Student: The target is an AsnC family transcriptional regulator from Paenibacillus.

Target sequence: MLDSIDNHILQRLAQNSRISYTDLAKEVGLSGVAVKERIDKLVNQGIIEQFSIVVNAEKLGKKISAYLELEVEPAHLNTIVEELKANEQVAVLYEMTGACLLHVHILVEDMDQMEQFMHESIYALTGILRVENQILLKRHKNQDGLNI

Starting binder: GSRILRIIRSAYRAAARLIRNRAARRAALRKWARAEPRLEEAIEAGDLFTFEAEFVDENNGVEVYLEVESDDDDDDDITYTVRTRMRRLPRRR

In silico complex, binder last:
Amino acid sequence: MLDSIDNHILQRLAQNSRISYTDLAKEVGLSGVAVKERIDKLVNQGIIEQFSIVVNAEKLGKKISAYLELEVEPAHLNTIVEELKANEQVAVLYEMTGACLLHVHILVEDMDQMEQFMHESIYALTGILRVENQILLKRHKNQDGLNI
Amino acid sequence: GSRILRIIRSAYRAAARLIRNRAARRAALRKWARAEPRLEEAIEAGDLFTFEAEFVDENNGVEVYLEVESDDDDDDDITYTVRTRMRRLPRRR
């Protein structure tokens, strides 16, 4: 059960997860140790699932972002999901509830790597019935950059 | 534009690669060779267009559809959507 202090902690971490336990403790009237214990409890309970970062994939050399929709045979769903979860070029994988439909986001360096990924990691999978992929591109008149 | 054209070319060639019939694949590449200069001109001029291609390999049981659409934004931008759909036909063996 969450109290008002727990809710304040969650709100502040959502705004800035690098806030110090000391600063957070001052805001809620607790010791830094007490704040740490509350945060550990929230993690143990699964209320805080993970701490993570958002990165700029293009600055890491991943210049192509594509969205895939895969229709798969039910008998192969689990195997396909496990293979895609292990693939480093797959950034996000969603399984649609009640359907054998996967939404996949991939990040690759260029179109050559995109083609290789599609043939070796998608089309080669047993149980793929249909694949749609979509790439959105925007042309900027002022040439400020390659992306949105 | 040359980045946009390169992506479209790569998507087209990737779709054609799924077609194992040599004559059909060669015909598809010839159609691309005829289309490419017109797409390049439209992209450079900022003209809106739609480009479609269908690829069928009945013996291999594969259908592929490629669609490229451009759309005018409110500002100075043009959005290009490159869609590829591959579908496996049911096998009868």

Tutor: All structures and outcomes here are computed predictions, with nothing measured.

Student: The first step is A14I, in the binder's first helix, where alanine touches the target's E115. What happens?

Tutor: The result is a far better predicted binder and becomes the current lead. I14 keeps the E115 contact, reaches the target's M114 and makes a backbone hydrogen bond to its H119. The larger hydrophobic side chain probably fills space that alanine leaves open.

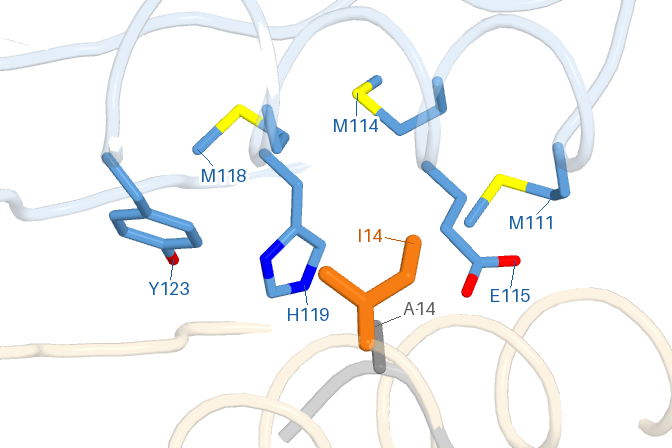
Binder replacement A14I near target M111, M114, E115, M118, H119 and Y123, with the old side chain gray, the new one orange and target residues blue. The close-ups each come from a single predicted structure, whose polar contacts are dashed; the description keeps to bonds found in a majority of the models.

Student: What about I4E+V82I? I4, in the first helix, lies against target L137, and V82, in the third strand, pairs backbones with target I135.

Tutor: Together they are predicted to be advantageous, and both enter the current lead. E4 still touches L137, while I82 keeps the pairing and now nestles against I135. Binder Y80 also gains contact with target R139. Closer hydrophobic packing may help, but neither replacement can be credited alone.

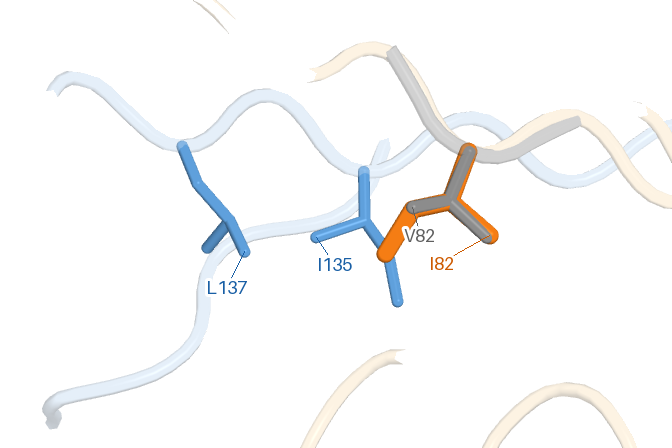
V82I beside target I135 and L137.

Student: And R93N, at the binder's tail, where arginine has no lasting contact with the target?

Tutor: Predicted binding is essentially unchanged, so R93 stays. Asparagine finds no steady partner either, which suggests the tail contributes little.

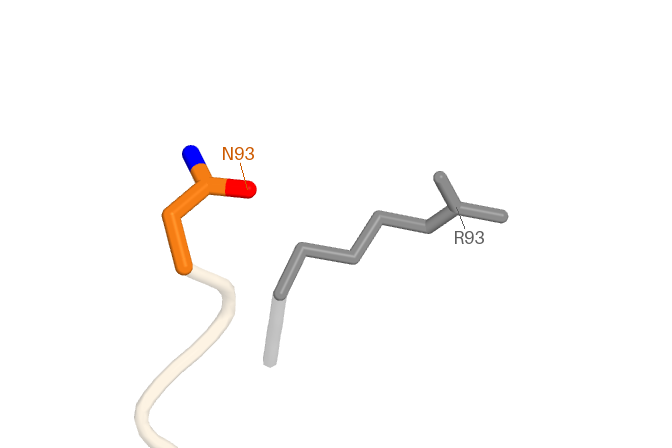
R93N, with no target residue close enough to draw.

Student: Next is G46F+R85S. The loop residue G46 grazes target R139, and R85, in the third strand, rests on target R130 and E132.

Tutor: The pair is predicted to be severely damaging and is dropped. The binder has no reliable modelled placement, so there are no new contacts to read, and this step cannot separate the two replacements.

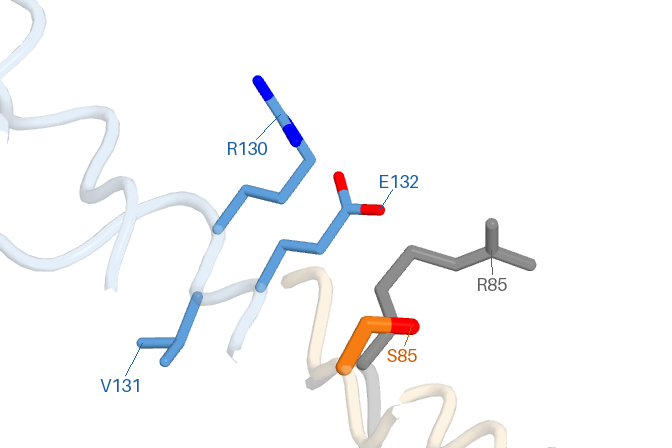
R85S near target R130, V131 and E132.

Student: How does I78M fare? This third-strand residue pairs backbones with target R139.

Tutor: It is predicted to be tolerated, without displacing the current lead. M78 keeps the pairing, plausibly because those hydrogen bonds need no particular side chain. Contact with R139 shifts from binder Y80 to E4, and binder D76 loses its packing against target K141.

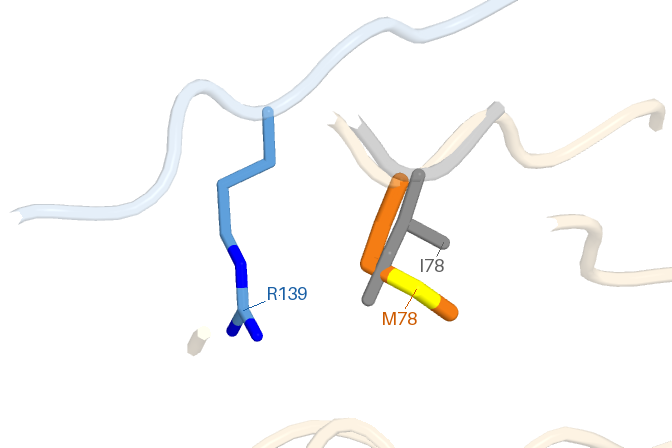
I78M beside target R139.

Student: Farther along that strand, M86 packs against target Y123 and V131 and pairs backbones with V131. What does M86R do?

Tutor: It gives a much poorer predicted binder, so methionine stays. Arginine retains the pairing and touches Y123, but the packing against V131 disappears, as does binder Y80's against target R139. A charged group probably suits this hydrophobic patch badly.

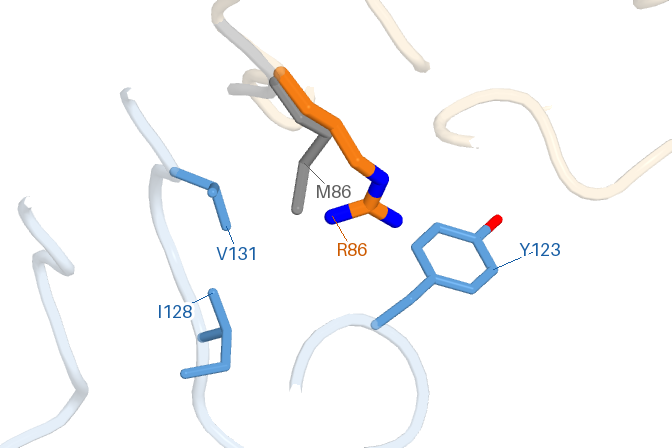
M86R near target Y123, I128 and V131.

Student: What about G46F alone, at the glycine that brushes target R139?

Tutor: Heavy damage is predicted, and G46 stays. Again the complex has no dependable arrangement. The ring may crowd the site, or the loop may need a backbone shape that glycine allows. Either way, this replacement is enough to account for the G46F+R85S result.

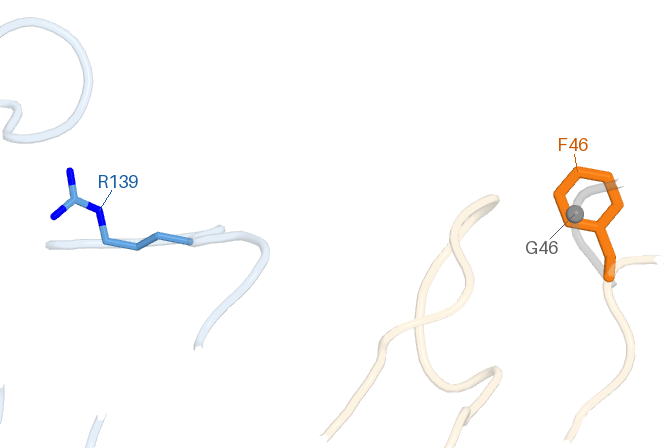
G46F beside target R139.

Student: And R85S alone, replacing the arginine against target R130 and E132?

Tutor: That is predicted to be tolerated, though the current lead keeps R85. Serine gives up the packing but hydrogen-bonds to E132, so a long, positive side chain seems unnecessary here.

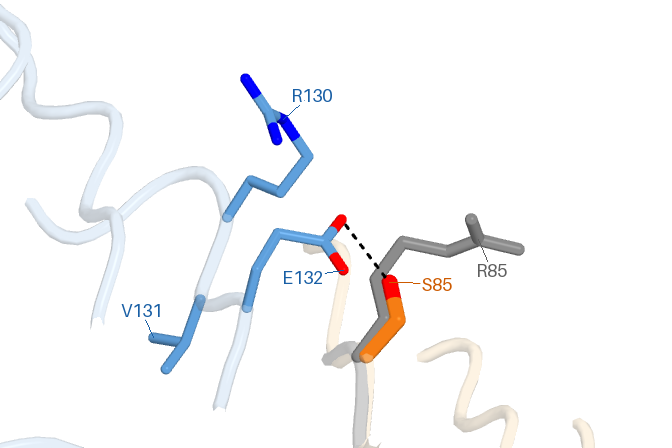
R85S with target R130, V131 and E132.

Student: Now I43V+D76G. I43, in the second helix, makes a backbone hydrogen bond to target R139. D76, in the third strand, touches target K141 and forms a salt bridge with it.

Tutor: The prediction hardly moves, and neither is kept. V43 preserves the hydrogen bond, while G76 only skims K141. That salt bridge appears dispensable, at least in this combination.

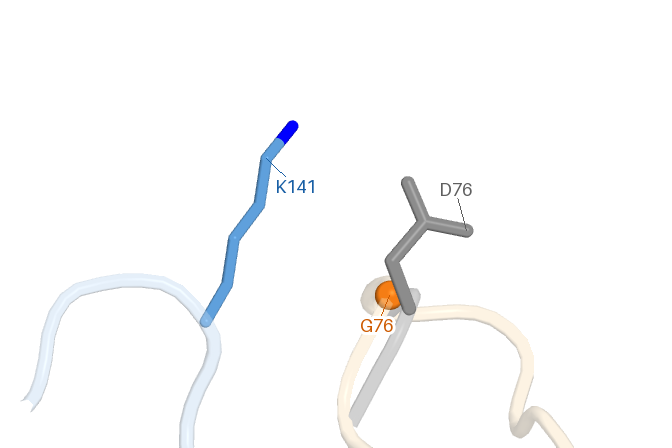
D76G beside target K141.

Student: What of I7V+G46F? I7, in the first helix, sits against target I64, M111 and L137, and G46 lightly touches target R139.

Tutor: This is a far poorer predicted binder and is set aside. No trustworthy placement emerges. Since G46F does that by itself, the step says little about valine.

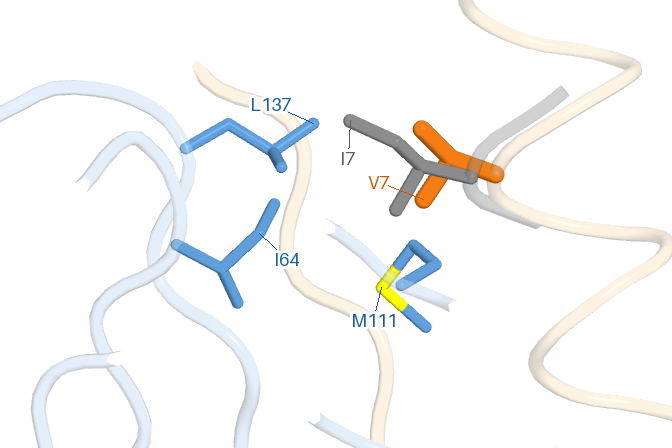
I7V near target I64, M111 and L137.

Student: Then I7F+I78L, changing that same helix position and the residue whose backbone pairs with target R139?

Tutor: The combination is predicted to be damaging, though less dramatically, and is not kept. F7 adds target I135 to isoleucine's contacts, and L78 keeps its pairing while packing against R139. However, binder R3 loses its hydrogen bond to target K63, and binder T81 and I82 lose packing against target L136 and I135, respectively. The ring may push neighbors aside, but I78L could also contribute.

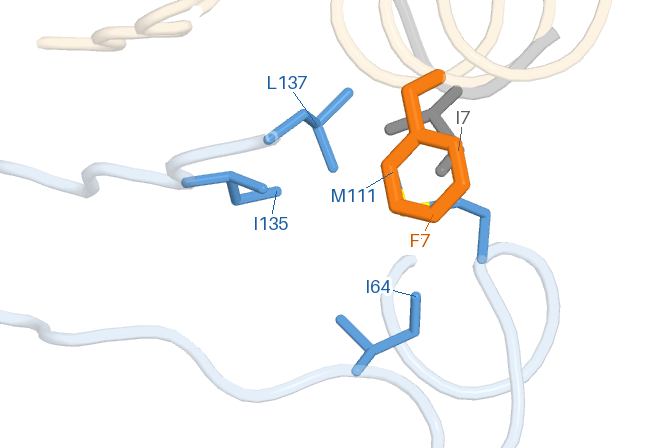
I7F among target I64, M111, I135 and L137.

Student: R3, in the first helix, hydrogen-bonds to the backbone of target K63. What follows from R3F?

Tutor: Predicted binding stays about level, and R3 remains. Phenylalanine cannot make that bond and leans on target K62 instead. Either the bond matters little or the new contact compensates.

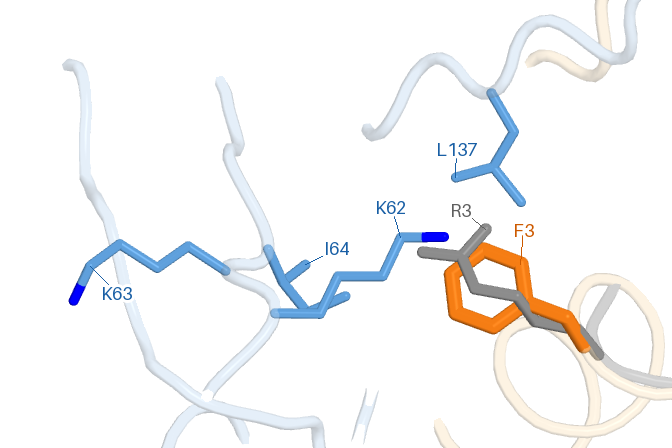
R3F near target K62, K63, I64 and L137.

Student: What does I14A do? I14 contacts target M114 and E115, with a backbone hydrogen bond to H119.

Tutor: Returning to alanine makes a much poorer predicted binder, so I14 stays. Only the E115 contact survives. This mirrors the first step and supports the idea that the site needs hydrophobic bulk.

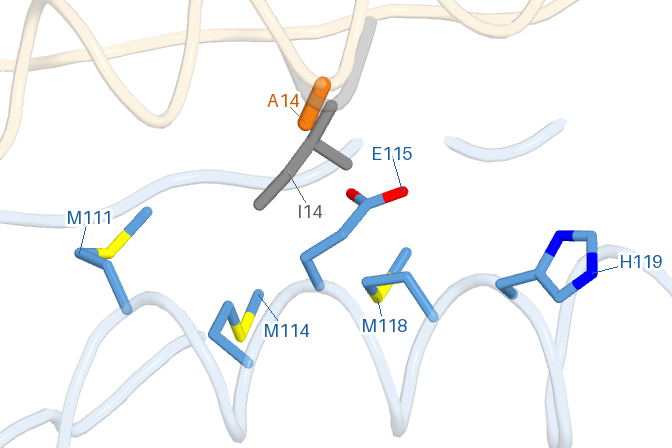
I14A near target M111, M114, E115, M118 and H119.

Student: How about D77P, in the third strand? D77 touches target K138 and H140, forms a salt bridge with K138, and hydrogen-bonds to H140 and the backbone of K141.

Tutor: Proline is predicted to be tolerated, but is not adopted. It still rests against K138 and H140, with all those polar bonds gone. They may add little because water competes for them at this end of the strand.

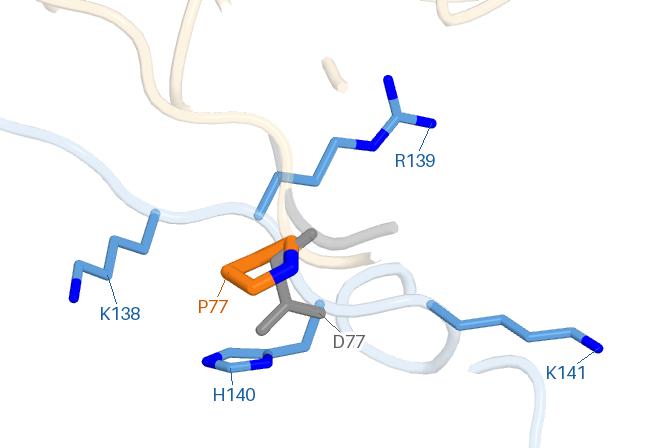
D77P alongside target K138, R139, H140 and K141.

Student: And I7V+D47E? I7 contacts target I64, M111 and L137, while the loop residue D47 has no steady target partner.

Tutor: This is neither a better nor a poorer predicted binder, so the current lead stands. V7 loses I64 but keeps M111 and L137, and E47 stays unengaged. A slightly smaller hydrophobic residue seems adequate, which further implicates G46F in the I7V+G46F result.

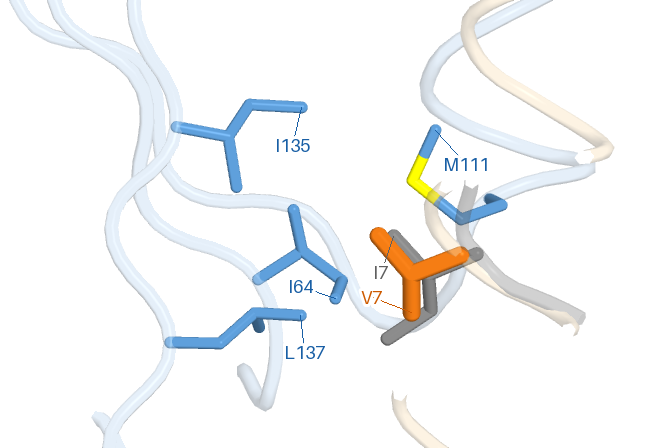
I7V with target I64, M111, I135 and L137.

Student: What about L18M+I43E? L18, in the first helix, lies against target H119 and Y123, and I43 has its backbone hydrogen bond to target R139.

Tutor: The predicted damage is large, and both are discarded. M18 touches only Y123, while E43 trades the backbone bond for packing and a salt bridge with R139. Binder I82 gains contact with target L137, but binder I14, D76 and T81 lose their respective links to target H119, K141 and L136. The helices may sit differently, though the loss cannot be assigned to either replacement.

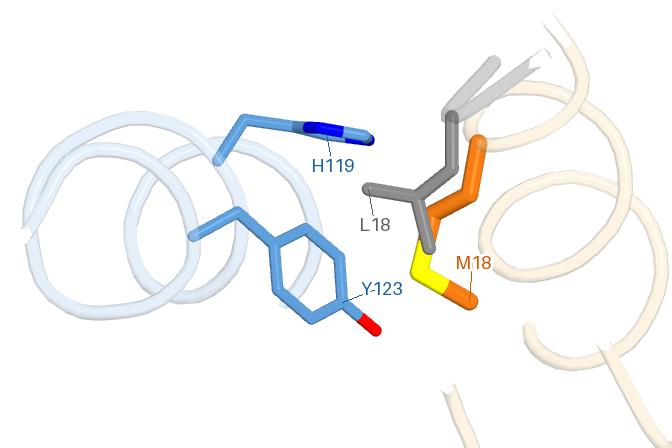
L18M beside target H119 and Y123.

Student: Which design comes out best overall?

Tutor: The one carrying I4E+A14I+V82I. It is a far better predicted binder than the start, with a confidently modelled interface.

Final binder: GSRELRIIRSAYRIAARLIRNRAARRAALRKWARAEPRLEEAIEAGDLFTFEAEFVDENNGVEVYLEVESDDDDDDDITYTIRTRMRRLPRRR

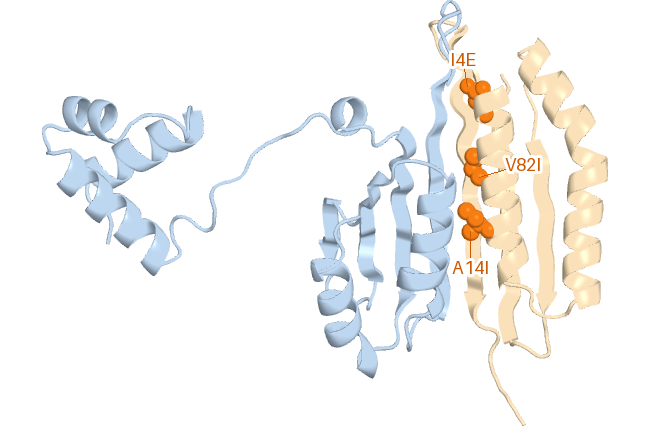
The whole final complex, with the target pale blue, the binder pale orange and side chains that differ from the start as orange spheres.

Student: So what does this target want from a binder?

Tutor: The predictions favor a strand that pairs along target L129 to R139, using binder positions 78, 80, 82, 84, 86 and 88, with a helix packed alongside. The clearest side-chain preferences are isoleucine over alanine at binder position 14, against target M114 and E115, and methionine over arginine at 86, against target Y123 and V131. Isoleucine or valine suits position 7, facing target M111 and L137. I82 against target I135 and L18 against target H119 and Y123 are worth keeping, though neither is changed alone.

The predictions are more permissive at binder positions 3, 76, 77, 78, 85 and 93, and several polar bonds prove expendable. They favor keeping glycine at 46, and argue against phenylalanine there, positive charge at 86, and the pairs I7F+I78L and L18M+I43E, whose new contacts come with losses elsewhere.